Student: Which surface of the target does this binder cover? The target is PqqD, the pyrroloquinoline quinone biosynthesis peptide chaperone from Lysobacter, and the design is a 75-residue minibinder.

Target: MATLTPSSVLRLASGVRLCRDVVRGQWVLLAPERVIELDDIAYEVLARLDGQGDINSLVALLSRDFQADPSQISDDVMELLDVLHGKQLLCK

Starting binder: SSAEEWEEKVEEYYEEIVDENGEVDRDKVREFIEEVSLDFAKAFYYYIAMVEGLLDEEAAEELYEMIEEYEEENR

Tutor: It covers strands and adjoining loops, where the target's nonpolar Cys19, Val23, Val28, Leu30 and Val35 lie among its charged Arg17, Asp21, Arg24, Glu33 and Arg34. Binder helix 3 supplies most of the contact, helped by helices 1 and 4. Every structure and effect on binding here is a computed prediction, not a measurement.

Student: What does A3V+D39E+M50F do?

Tutor: This variant is expected to be a stronger binder and becomes the running best. In helix 1, Val3 grazes target Ser14, Gly15 and Pro32, where alanine had no lasting contact. In helix 3, the longer Glu39 settles against target Arg34, while Phe50 trades target Cys19 for Val22, keeping Asp21 and Val23. Greater reach and nonpolar surface may help, but no mutation can be credited alone.

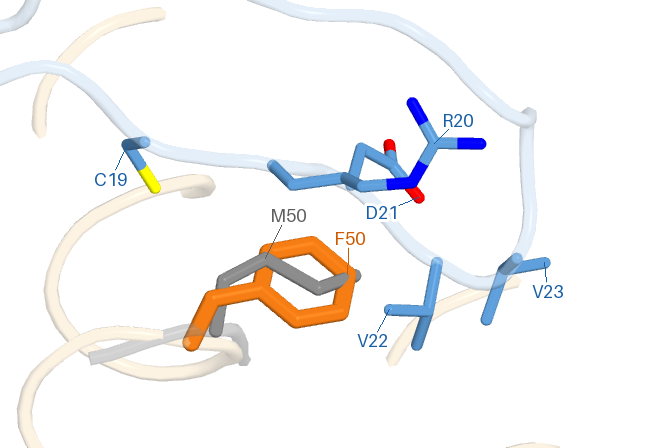
M50F beside target Cys19, Asp21, Val22 and Val23, with the old side chain gray, the new one orange and target residues blue. These views use one predicted model apiece and draw its polar contacts as dashes; the discussion ignores those that don't recur across predictions.

Student: And Y46L+Y64W on top of that?

Tutor: A stronger binder is expected again, so both mutations carry forward. Leu46 in helix 3 meets the same target residues as tyrosine: Cys19, Asp21, Val28, Leu30 and Val35. Trp64 in helix 4 still lies against target Arg24. Perhaps leucine fits the mostly nonpolar patch better, or the broader tryptophan ring covers more of the arginine.

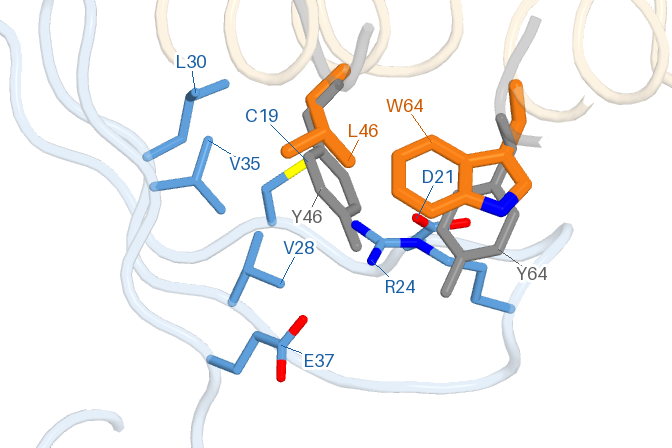
Y46L+Y64W with target Cys19, Arg24, Val28, Leu30 and Val35.

Student: How about K42V+F50L?

Tutor: It is expected to be a much weaker binder than the running best, and no reliable complex emerges. Lys42 in helix 3 only brushes target Val35, whereas Phe50 covers target Cys19, Asp21, Val22 and Val23. Losing the ring seems the likelier cause.

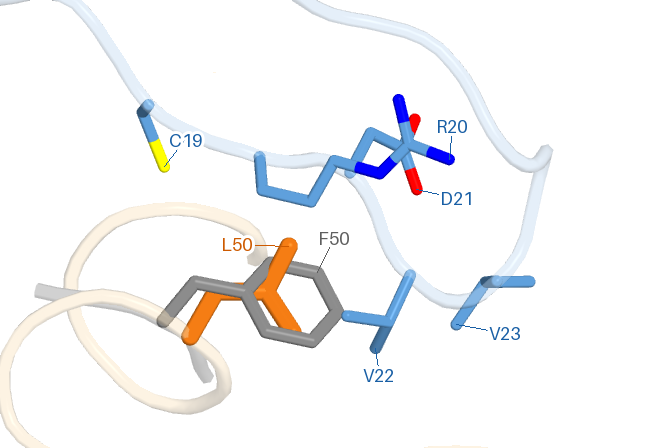
F50L near target Cys19, Asp21, Val22 and Val23.

Student: What happens with Y45W+L46F+F50L?

Tutor: The prediction is a far weaker binder. Tyr45 in helix 3 hydrogen-bonds to target Asp21, and tryptophan loses that contact entirely. Phe46 lets go of target Cys19, while Leu50 retains only that cysteine. Together they appear to loosen the hold on the target stretch from Asp21 to Val23.

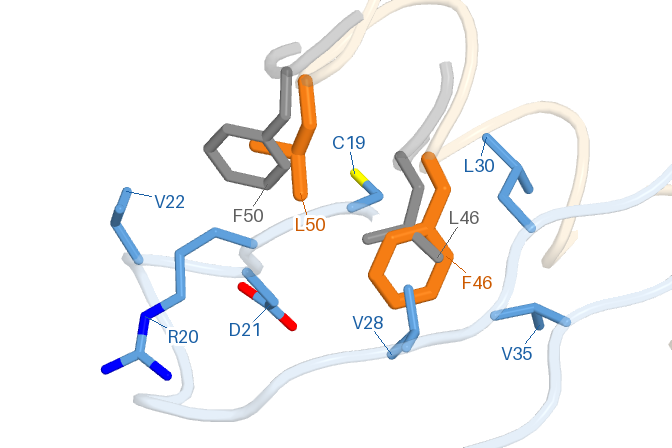
L46F+F50L among target Cys19, Asp21, Val28, Leu30 and Val35.

Student: And V51L+A60G?

Tutor: This too is expected to be a much weaker binder. Leu51 in helix 3 keeps target Arg17 and adds Leu30, but binder Tyr45 loses target Asp21, and binder Leu46 loses target Cys19. Gly60 gives up a faint touch on target Val23. The larger leucine may shift the binder, or glycine may destabilize helix 4.

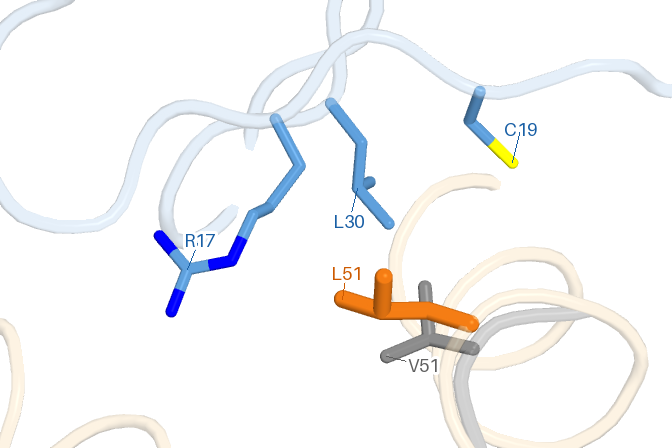
V51L beside target Arg17, Cys19 and Leu30.

Student: What about F40Y+V51K?

Tutor: Expect a far weaker binder. Tyr40 in helix 3 rests against target Glu33 as phenylalanine does. Lys51, however, brings a positive charge close to target Arg17, so repulsion is a plausible contributor.

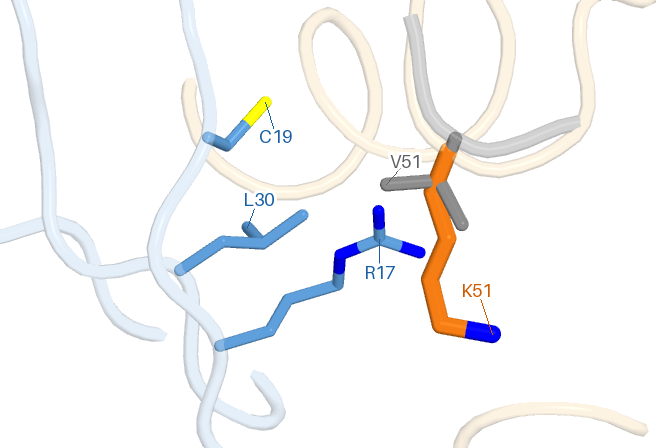
V51K with target Arg17, Cys19 and Leu30.

Student: How does Y45Q+V51Q+E61Y fare?

Tutor: It is predicted to be a much weaker binder, with no dependable placement on the target. It alters the hydrogen-bond partner of target Asp21, the valine against target Arg17, and the helix 4 residue against target Val23. Their separate effects are unknown.

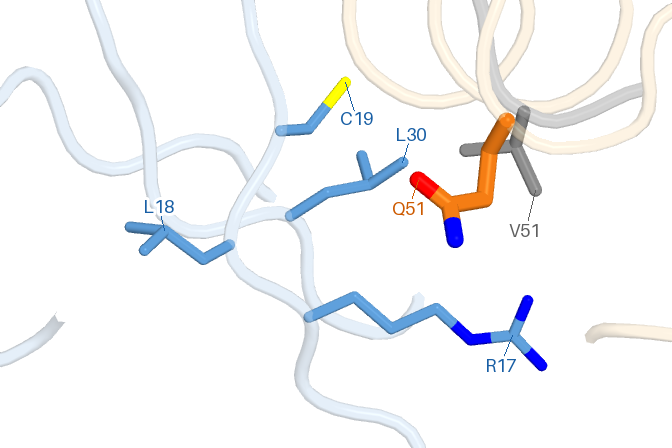
V51Q near target Arg17, Leu18, Cys19 and Leu30.

Student: And E39R+L46F?

Tutor: A far weaker binder is expected, and its position is uncertain. Arg39 would put a positive charge where glutamate meets target Arg34, and Phe46 might crowd the patch that leucine occupies. Either could be responsible.

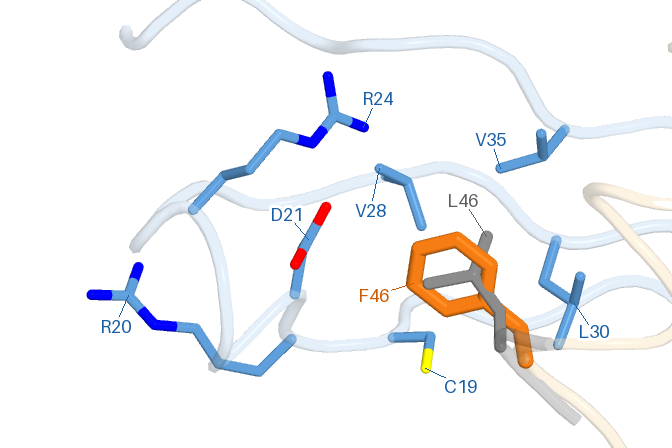
L46F with target Cys19, Asp21, Val28, Leu30 and Val35.

Student: What of K9M+L46F+E57R?

Tutor: Again the expectation is a much weaker binder. Met9 in helix 1 skims target Glu33 as lysine does, Arg57 in helix 4 engages target Val23 more fully, and Phe46 keeps leucine's partners. Yet binder Tyr45 and Tyr47 lose their packing against target Asp21 and Leu30, respectively. The ring may displace its neighbors, though Phe46 never appears as a lone mutation.

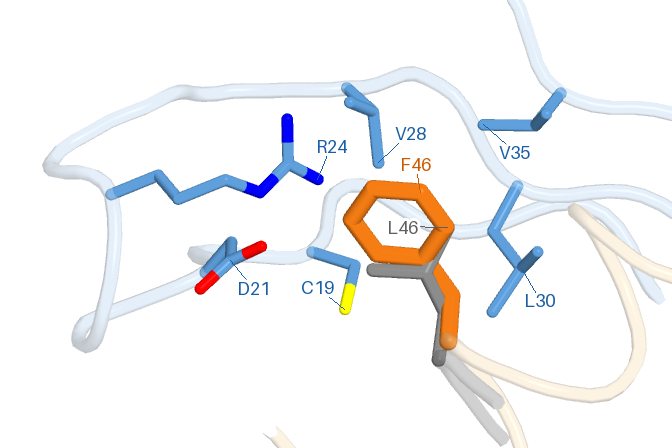
L46F facing target Cys19, Val28, Leu30 and Val35.

Student: What does S2R+E23R+E61K+E65D give?

Tutor: It is expected to be a stronger binder and becomes the running best. Arg2 in helix 1 now brushes target Pro32 and Glu33, Lys61 keeps the contact with target Val23, and binder Ala43 regains one with target Arg34. Binder Arg23, in a loop, and Asp65, in helix 4, make no consistent contact. The shift toward positive charge may help, but the contacts do not clearly explain the gain.

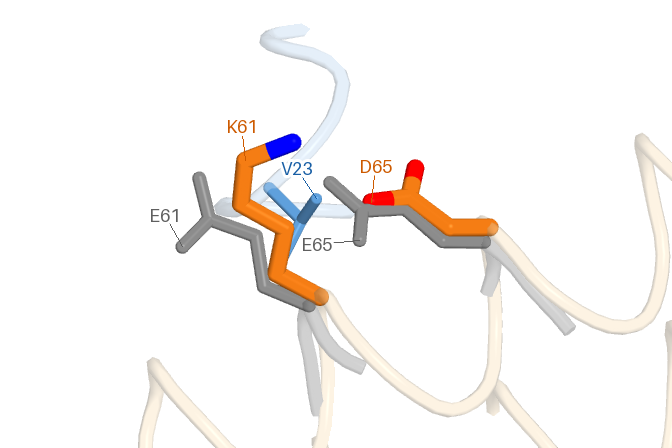
E61K+E65D shown with target Val23.

Student: And R2K+E39A from there?

Tutor: That is expected to be a weaker binder. In the running best, Glu39 forms a salt bridge with target Arg34, which alanine cannot make. Lys2 loses arginine's light contacts, and the salt bridge from binder Lys9 to target Glu33 also disappears. Lost charge pairing may explain the decline.

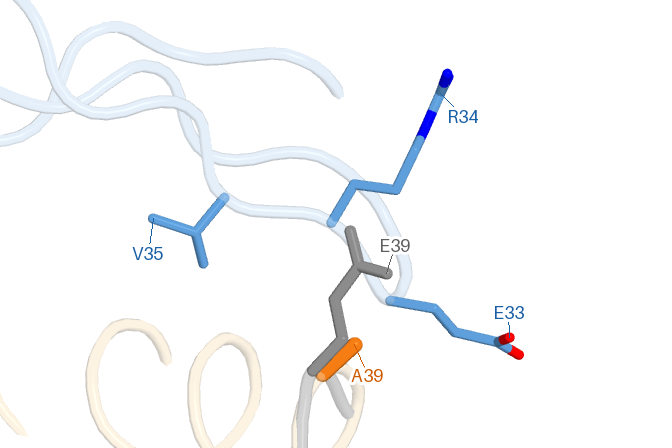
E39A beside target Glu33, Arg34 and Val35.

Student: How about E39K+F40Y+Y45F+F50M?

Tutor: A much weaker binder is predicted, without a trustworthy arrangement of the complex. Lys39 would face target Arg34 with a like charge, Phe45 lacks the hydroxyl for bonding to target Asp21, and Met50 removes the ring from target Val22 and Val23. Tyr40 adds a hydroxyl near target Glu33. Any of these might contribute.

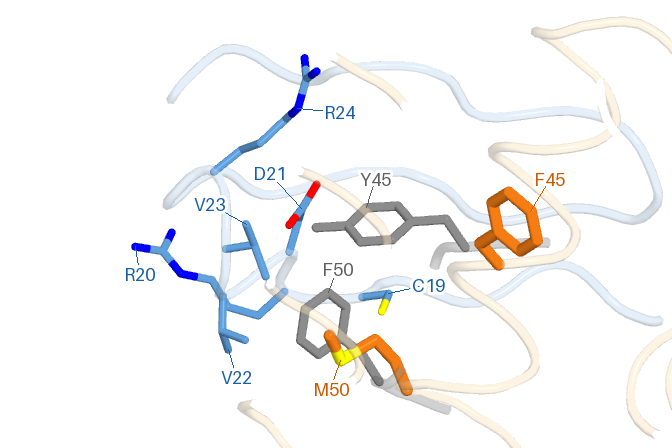
Y45F+F50M with target Asp21, Val22 and Val23.

Student: And W6L+F50V+V51W?

Tutor: This variant is expected to be a far weaker binder and cannot be placed reliably. It shrinks both Trp6 in helix 1, which covers target Pro32 and Glu33, and Phe50, while adding bulk beside target Arg17. Gaps and crowding are both plausible.

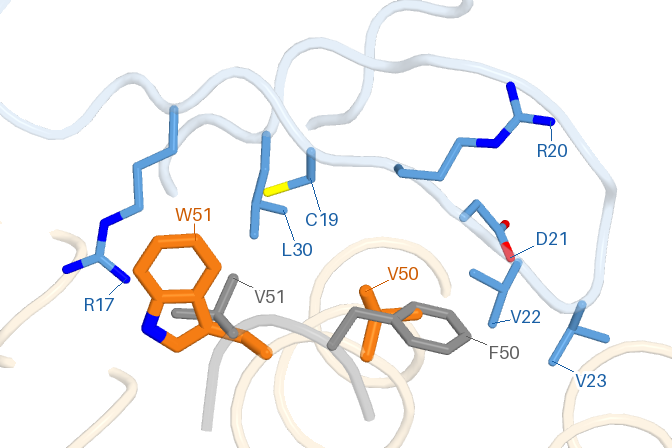
F50V+V51W near target Arg17, Asp21, Val22 and Val23.

Student: What happens with E39Q+Y47E?

Tutor: It is expected to be about as strong a binder, so the running best stays. Gln39 loses the salt bridge but remains against target Arg34 and hydrogen-bonds to the backbone of target Glu33. In helix 3, Glu47 exchanges tyrosine's contact with target Leu30 for a salt bridge to target Arg17. Binder Val3 and Val51 lose their packing, so gains and losses may cancel.

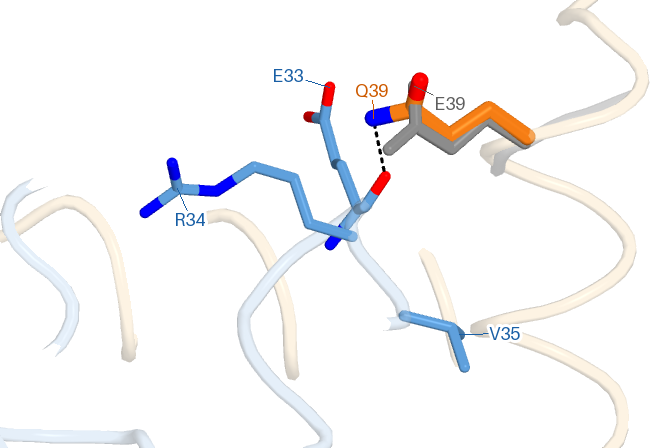
E39Q with target Glu33, Arg34 and Val35.

Student: What about V3L+F40K+K61W?

Tutor: Expect a much weaker binder, with no clear binding arrangement. In the running best, Val3 fits against target Gly15, Phe40 against target Glu33 and Lys61 against target Val23. The larger leucine and tryptophan may not fit, and Lys40 may be a poor substitute for the ring despite its complementary charge.

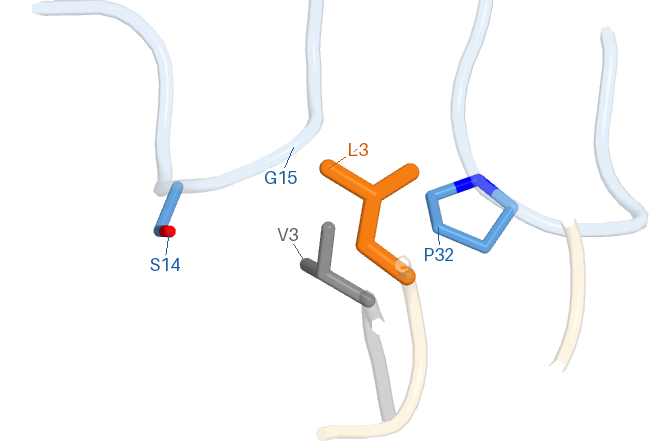
V3L beside target Ser14, Gly15 and Pro32.

Student: And E39Y+Y45M?

Tutor: The pair is expected to make a far weaker binder, and the geometry is unresolved. Tyr39 cannot form the salt bridge to target Arg34, and Met45 cannot donate a side-chain hydrogen bond to target Asp21. Losing both polar links may be too costly.

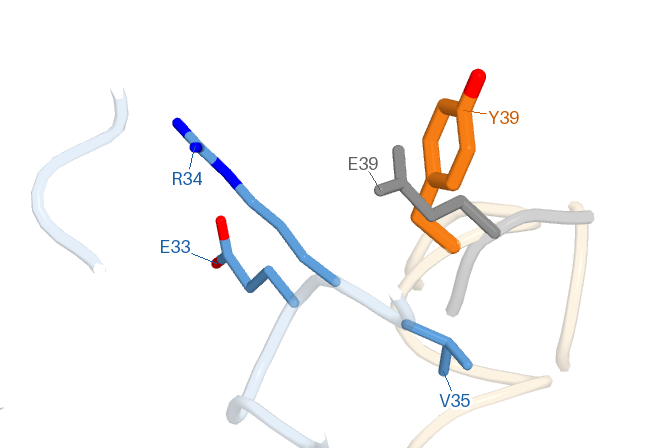
E39Y near target Glu33, Arg34 and Val35.

Student: How does R2L+V3S do?

Tutor: A much weaker binder is the prediction. Leu2 loses the light touch on target Pro32 and Glu33, Ser3 only grazes target Gly15 and Pro32, and binder Lys9 no longer pairs with target Glu33. Helix 1 seems to loosen, though these changes look modest for so large a drop.

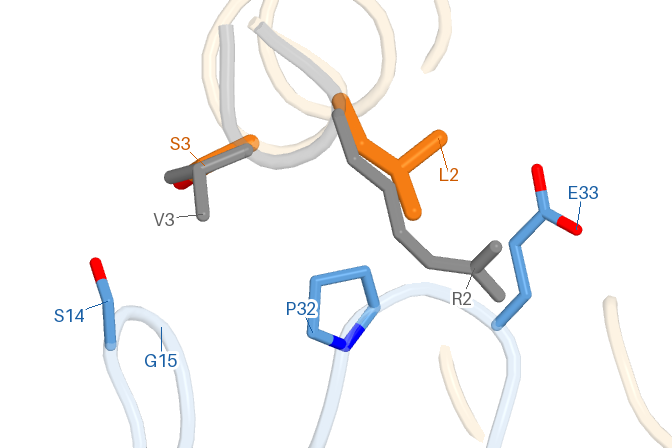
R2L+V3S with target Ser14, Gly15, Pro32 and Glu33.

Student: What of W6I+K42Y+L46Q+Y47V?

Tutor: It is expected to be a far weaker binder, lacking a credible modelled complex. Gln46 would put a polar amide on the target's nonpolar patch. Ile6 and Val47 remove rings from target Pro32 and Leu30, respectively, while Tyr42 adds one near target Val35. The damage may be shared.

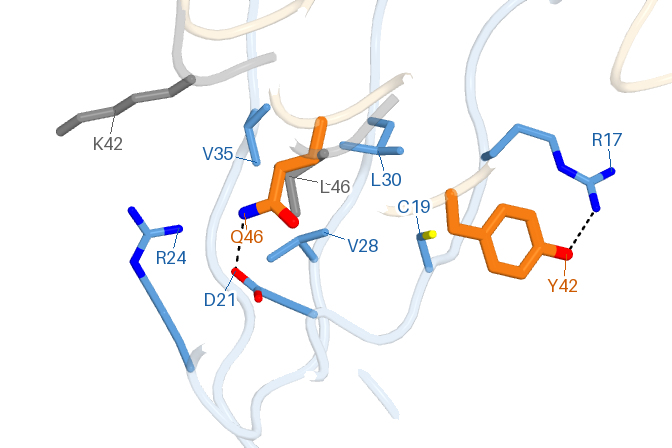
K42Y+L46Q among target Cys19, Val28, Leu30 and Val35.

Student: And V3I+Y45R+L46M+W64F?

Tutor: This is predicted to be a much weaker binder. Ile3 adds target Ser14, and Phe64 adds target Val23 and a backbone hydrogen bond with target Arg24. But Arg45 loses target Asp21 despite its opposite charge, and Met46 loses target Val28 and Val35. Gains at the edges apparently cannot offset losses in the middle.

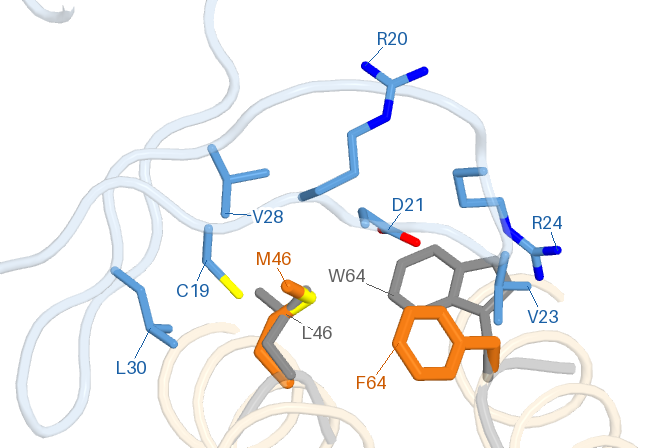
L46M+W64F with target Cys19, Asp21, Val23, Arg24 and Leu30.

Student: Which design comes out best overall?

Tutor: The one carrying S2R+A3V+E23R+D39E+Y46L+M50F+E61K+Y64W+E65D. It is expected to be a far stronger binder than the start, and its interface is predicted with confidence.

Final binder: SRVEEWEEKVEEYYEEIVDENGRVDRDKVREFIEEVSLEFAKAFYLYIAFVEGLLDEEAAKELWDMIEEYEEENR

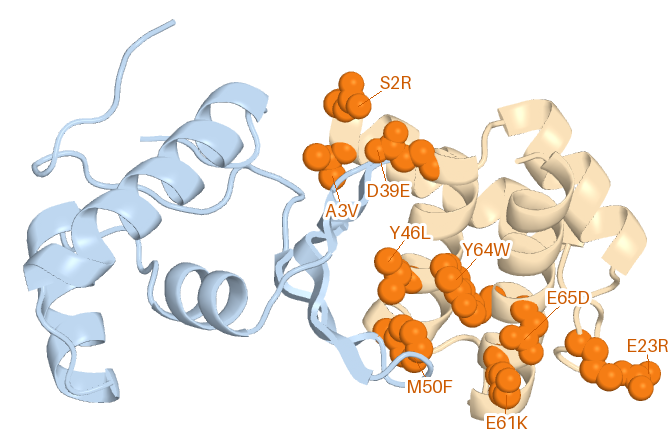
The final complex, with the target pale blue, the binder pale orange and side chains that differ from the start as orange spheres.

Student: So what does this target want from a binder?

Tutor: Mutations always come in groups here, so individual preferences are inferences. On helix 3, the predictions favor a compact, nonpolar Leu46 over target Cys19, Val28, Leu30 and Val35, an aromatic Phe50 against target Val22 and Val23, and Tyr45 hydrogen-bonding to target Asp21. They favor a small Val51 beside target Arg17 and Glu39 paired with target Arg34, although Gln39 is tolerated together with Glu47.

Around that center, they favor Val3 against target Gly15, the rings of Trp6 and Phe40 and the charge of Lys9 around target Glu33, and Trp64 against target Arg24. They argue against positive charges facing target Arg17 or Arg34, aromatic or polar side chains at binder position 46, larger ones at 51, and giving up Tyr45 or Phe50.